# Shaping a minibinder against an Hsp90 ATPase activator homolog

A proline in a surface loop was the landmark of this binding site, and the starting minibinder gathered aromatic side chains around its ring. The target was the Activator of Hsp90 ATPase homolog 1-like protein from Reichenbachiella, possibly a single domain of it. All structures and outcomes here were computed, so they are plausible but untested predictions.

Target sequence: MNTRPFAAEKISQTASFIIDENITLVFPLFDAFEERKWEPSWNPKLIYPETEVIEVGTTFSIDGDNKEPSCLWRVIQFDPASYFIQYFVSTRHRDWTISVKCESEAENTQTKVSVTYTFIGLTPEGNELNRTHINQMYQQDLQDWKQAIDNYLFAS

Starting binder, 88 residues: PGAYDGVYTAEEAREALLELYRILDENGLLGELEELARNGFNSFALHRLISAADPDVSPAEFRRYGQAYRILNYEEFQEILAEYRRRQ

The binder's N-terminal loop lay among target residues including W73, H133 and W145, its helix 3 covered that proline, the target's P40, and its helix 4 ran from the target's S41 to Q136. Each design was compared with the parent sequence, the best found up to that point. Substitutions always refer to the binder.

## Helices 1, 3 and 4

The first design combined E12R and I71L. E12 had formed a salt bridge with the target's K67, while I71 rested against the target's Q136. The design was predicted to bind worse and could not be placed reliably. Arginine would face a like charge in K67, a plausible cause.

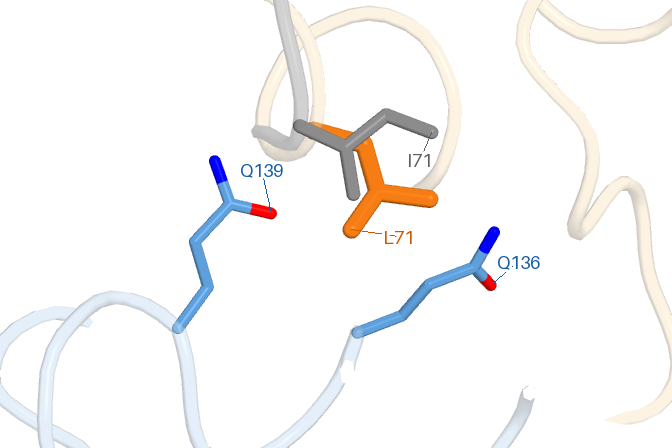
I71L near target Q136 and Q139, with the variant laid onto the earlier pose; in close-ups the old side chain is gray, the new one orange and the target's residues blue. Throughout, dashed lines are the polar contacts of just the one model drawn; the text follows the consensus of the predictions, so the two can differ.

F44E and A60S came next. F44 had lain against target K37, W38 and P40, and A60 had grazed target G64. The predicted effect was about neutral, and the parent was kept. With the binding geometry uncertain, the tolerance of these polar side chains went unexplained.

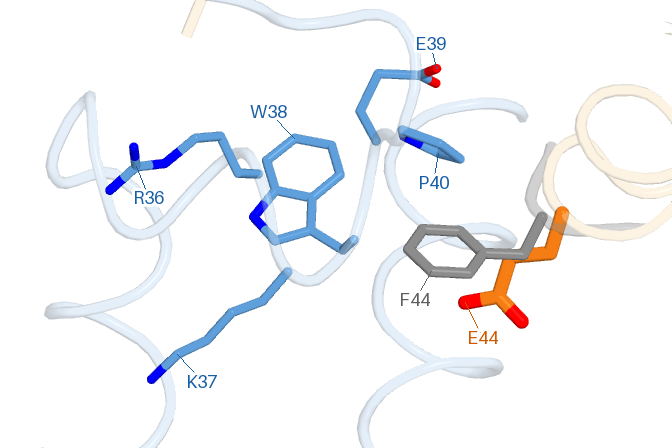
F44E beside target residues R36 to P40.

A60V was then paired with I71L, replacing the residues near target G64 and Q136. The pair was expected to enhance affinity, and both entered the parent sequence. V60 brushed target D63, G64 and D65, while L71 kept isoleucine's contacts, including a backbone hydrogen bond to target Q139. The larger valine may have filled space along the target loop, although neither substitution was tested alone.

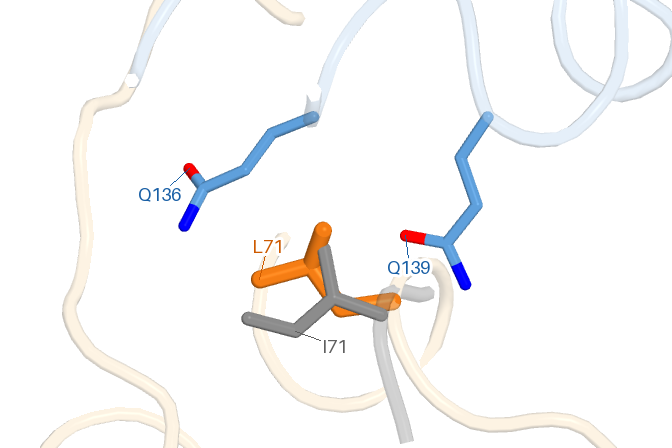
I71L with target Q136 and Q139.

Another design carried A3D, S43D and R63H. A3 had contacted target E35, E39 and W42, S43 had hydrogen-bonded to target E39, and R63 to the backbone of target D63. It was predicted to bind far worse, with no dependable placement. The new carboxylates may both have been repelled by E39, and histidine lacks arginine's reach.

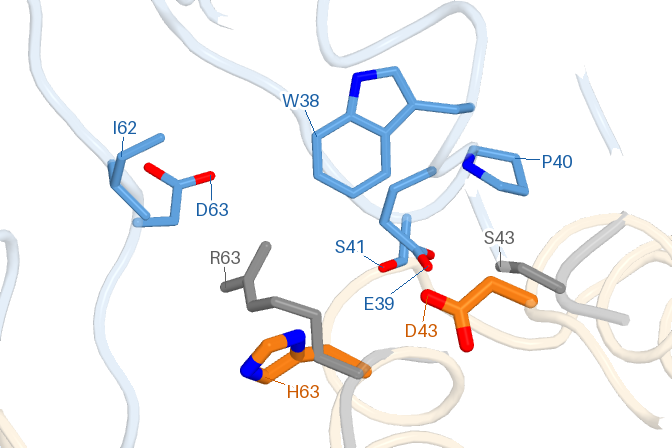
R63H and S43D near target E39, S41 and D63, with the variant laid onto the earlier pose.

## The N-terminal loop and its flanking contacts

Y4K and F44Y altered two aromatic residues. Y4 had hydrogen-bonded to target E39 and leaned on D144 and W145, while F44 covered the target's P40 loop. The predicted effect was strongly negative, and the complex was poorly defined. Lysine might have suited the nearby acids, but could not supply tyrosine's flat packing surface.

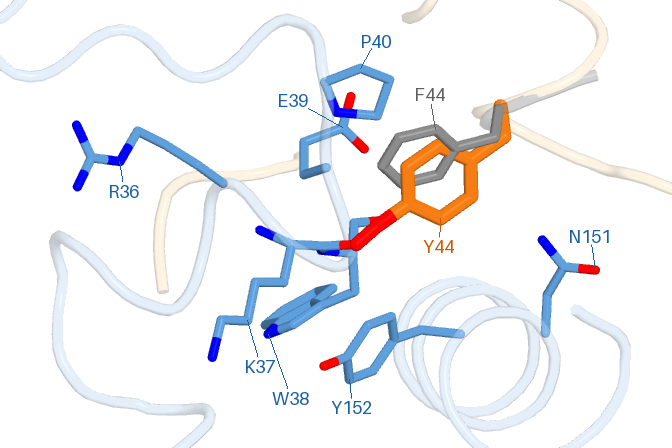
F44Y with target R36 to P40, N151 and Y152.

D5V and G6S changed adjacent loop positions. D5 had hydrogen-bonded to target Y117 and H133, and G6 had only skimmed target Q136. This design was superior by the score and became the parent. V5 now met target I62, S6 hydrogen-bonded to target D65, and the binder's Y4 traded its bond to target E39 for bonds to H133 and D144. The loop seemed to have resettled, perhaps because valine suited nonpolar surroundings while serine supplied a polar tether.

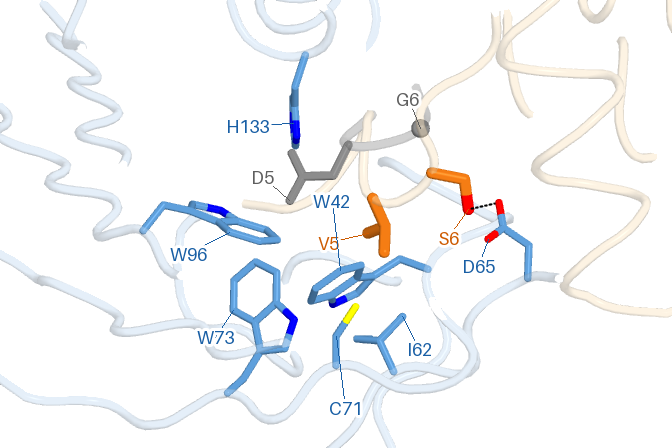
D5V and G6S among target residues including I62, D65, W73 and H133.

V7L, F41S and S43G followed. V7 had fitted against target T132 and H133, the backbone of F41 had bonded to target N151, and S43 had touched target P40. Together they were expected to reduce affinity sharply, and no clear pose emerged. Leucine may have crowded the target helix, or glycine may have loosened the binder's helix 3.

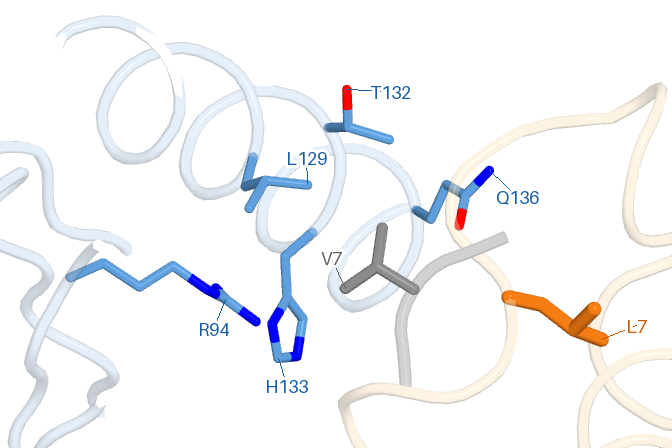
V7L with target R94, L129, T132, H133 and Q136.

## The charged rim and neighboring loops

R70Q and L71D removed a salt bridge to target E39 and a nonpolar contact with target Q136, respectively. The design was predicted to bind much worse, and its position was unresolved. Losing a positive charge while adding a negative one probably suited this acidic region poorly.

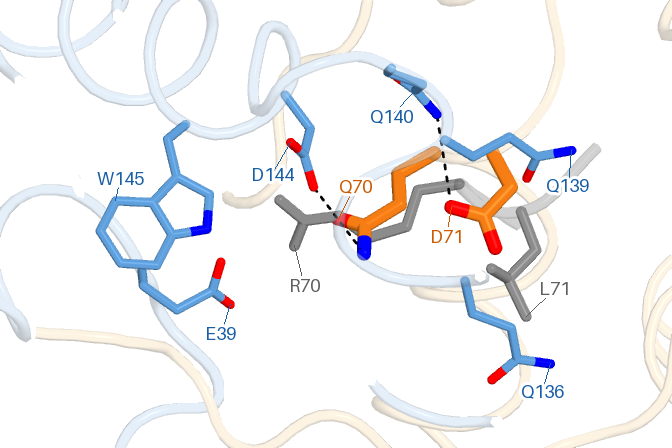
R70Q and L71D near target E39, Q136, Q140 and D144.

G2K was tried with E12D. The backbone of G2 had bonded to target E35, and E12 had paired with target K67. The combination was predicted to be very harmful and gave no trustworthy complex. There may have been no room for a side chain at position 2, and aspartate, though still acidic, may have fallen short of K67.

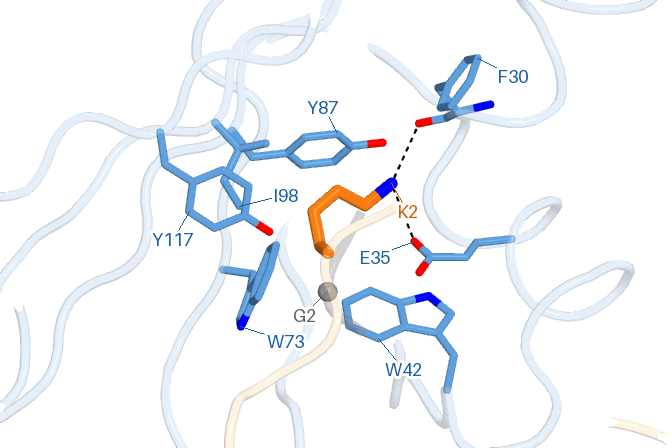
G2K among target residues including E35, W42, W73 and Y117.

Y4R and V60Y replaced the tyrosine lying on target M137 and D144 and the valine skirting target D63 and G64. The result was far inferior by the score, with an uncertain pose. Arginine, like lysine, may have been a poor stand-in for the ring, though added bulk at position 60 could also have contributed.

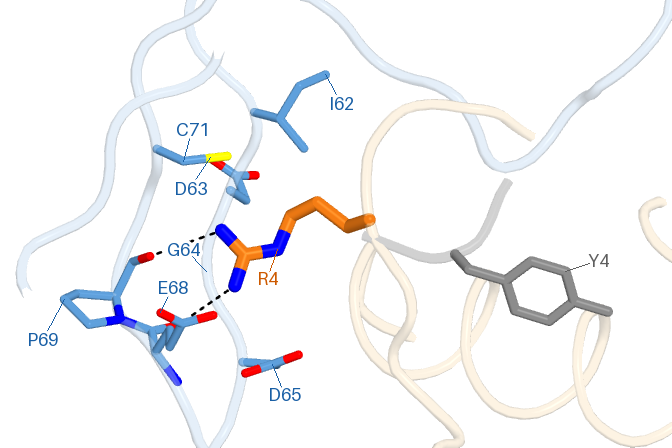
Y4R with target I62 to D65, E68, P69 and C71.

P1H, F44L and R70K were made together. P1 had nestled against target Y87, I98 and W145, F44 against the target's P40 loop, and R70 had paired with target E39. The predicted effect was negative. H1 made only glancing contacts, L44 touched target P40 and Y152, and K70 formed a salt bridge with target D144. The binder's Y4 and V5 also lost contacts, suggesting that the N-terminal loop sat less well without its compact proline.

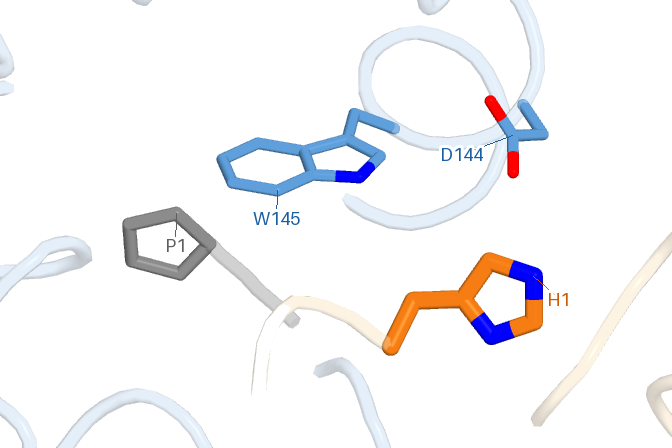
P1H near target D144 and W145, with the old binder laid onto the new pose.

R63K and Q67N were both conservative. R63 had lain along target S41 and bonded to the backbone of target D63, whereas Q67 had no lasting partner. The design was predicted to bind worse. K63 scarcely reached S41 and lost the hydrogen bond, while N67 remained unengaged. Positive charge alone apparently could not replace arginine's longer, hydrogen-bonding side chain.

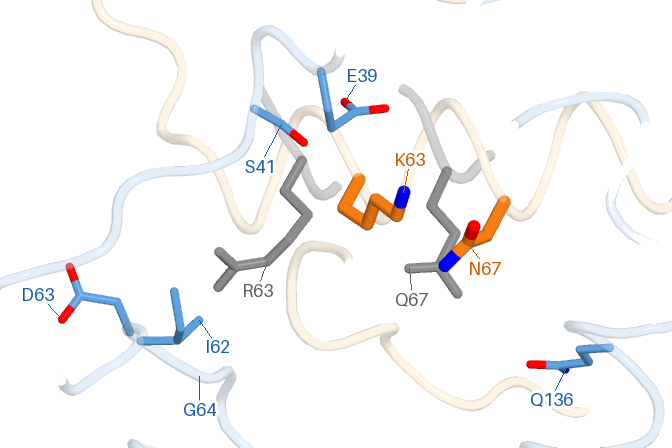
R63K and Q67N near target S41, D63, G64 and Q136.

V5L and R63V changed the residues touching target I62 and S41, respectively. Affinity was expected to fall steeply, and the binder found no settled position. Valine could not reproduce the side-chain hydrogen bond of R63, and leucine's share of the loss was unknown.

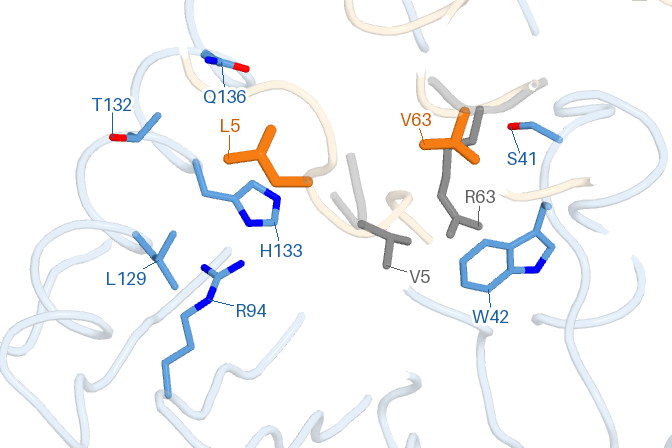
V5L and R63V with target residues including S41, W42, T132 and H133.

S6N and T9N replaced the serine bonded to target D65 and a threonine at the fringe of target K67. The predicted effect was strongly negative, with no reliable structure of the complex. Asparagine can also donate hydrogen bonds, so its size or backbone preferences may have been the difficulty.

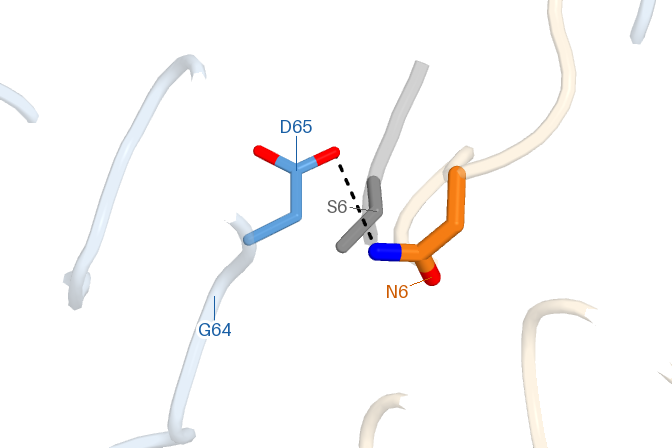
S6N beside target G64 and D65.

## Helix 3, the loop before it and their neighbors

Y4M, F41L and R63S altered residues contacting target M137 and D144, N151, and S41 and D63, respectively. This design was predicted to bind far worse and could not be positioned with confidence. Methionine lacks tyrosine's ring and hydroxyl, and serine lacks arginine's length, so either loss might have mattered.

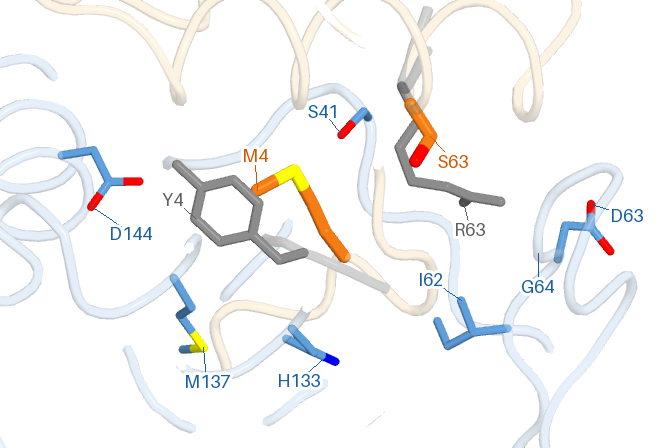
Y4M and R63S near target S41, D63, M137 and D144.

F41L was next paired with the reversion V60A. F41 had bonded to target N151 through its backbone, and V60 had lightly touched target D63 and G64. The pair was predicted to be very harmful, leaving the pose in doubt. Such modest contacts did not explain so large a loss.

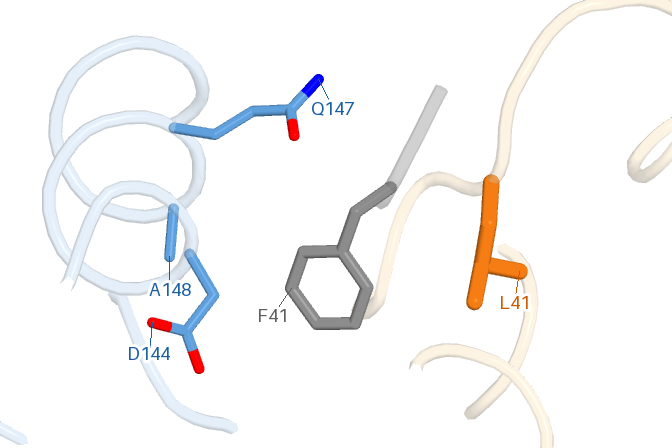
F41L with target D144, Q147 and A148.

F41N, F44W and V60N changed the residues next to target N151, P40 and G64. The design was inferior by the score. N41 bonded through its backbone to target Q147 and N151, W44 to the backbone of target K37, and N60 to that of target G64. The binder's Y4, however, lost its bonds to target H133 and D144, which may have outweighed these additions.

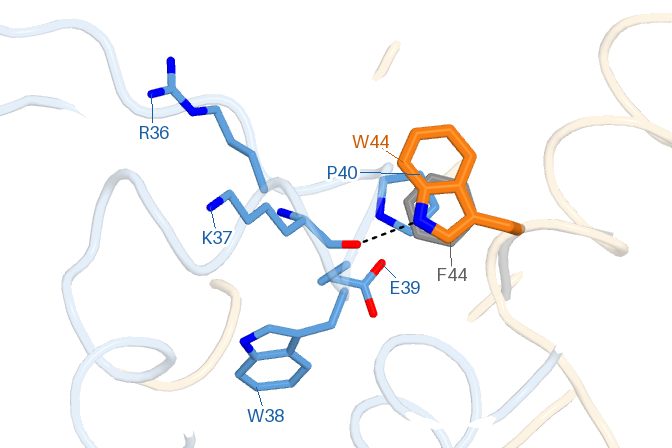
F44W beside target residues R36 to P40.

A13L, F44M and H47Y were introduced together. A13 had made no persistent contact, F44 had spanned target K37, W38 and P40, and H47 had rested on P40. The design was predicted to bind far better, and all three were retained. M44 and Y47 both lay against P40, and L13 just reached target Q136. The binder's P1 gained contacts with target E35 and W73, and its F41 with target D144. Flexible methionine and a larger ring may have enclosed the proline more snugly, but no substitution could be credited alone.

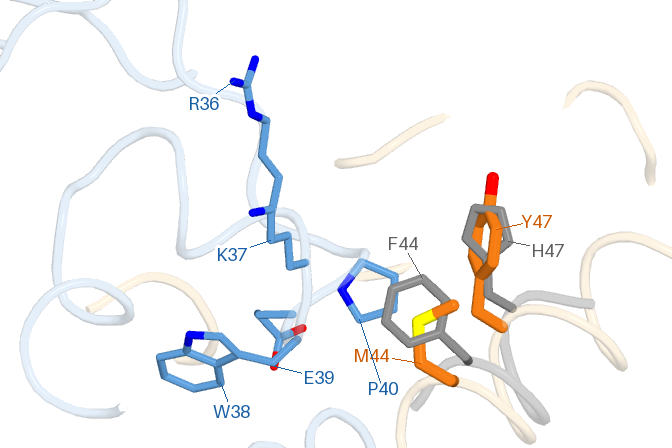
F44M and H47Y beside target residues R36 to P40.

## The resulting interface

That design was the best overall, with a confidently modelled interface and much stronger predicted binding than the start. It carried D5V, G6S, A13L, F44M, H47Y, A60V and I71L.

Final binder: PGAYVSVYTAEELREALLELYRILDENGLLGELEELARNGFNSMALYRLISAADPDVSPVEFRRYGQAYRLLNYEEFQEILAEYRRRQ

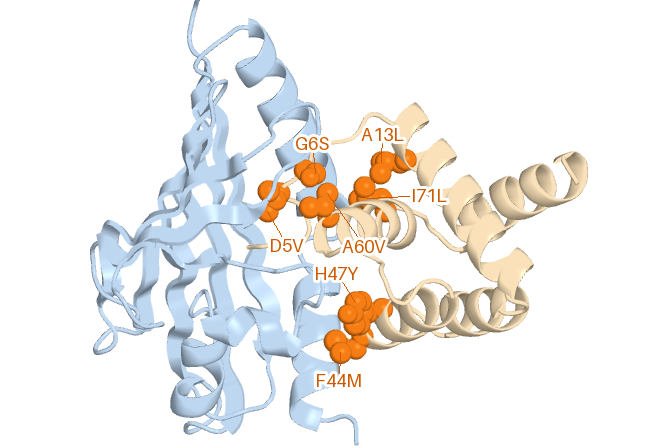
The final complex, with the target pale blue, the binder pale orange and side chains that differ from the start as orange spheres.

Because substitutions were always grouped, preferences at single positions remained inferences. The predictions favored a closely fitted N-terminal loop on the binder: compact P1 against target W73 and W145, G2 with no side chain, aromatic Y4 on target M137 and D144, nonpolar V5 on target I62, small polar S6 at target D65, and V7 against target T132 and H133.

Around the target's P40, they favored the binder's M44, Y47 and F62 as a largely nonpolar cover, with small S43 and aromatic F41 retained nearby. Medium-sized aliphatic residues suited binder positions 13, 60 and 71. The preferred polar partners were long: the binder's E12 for target K67, R63 for the target backbone at D63 and G64, and R70 for target E39 and D144.

The predictions argued against adding acids near target E39 and D144, enlarging the small N-terminal residues, or replacing the binder's Y4, F41 or interface arginines, even with chemically similar side chains.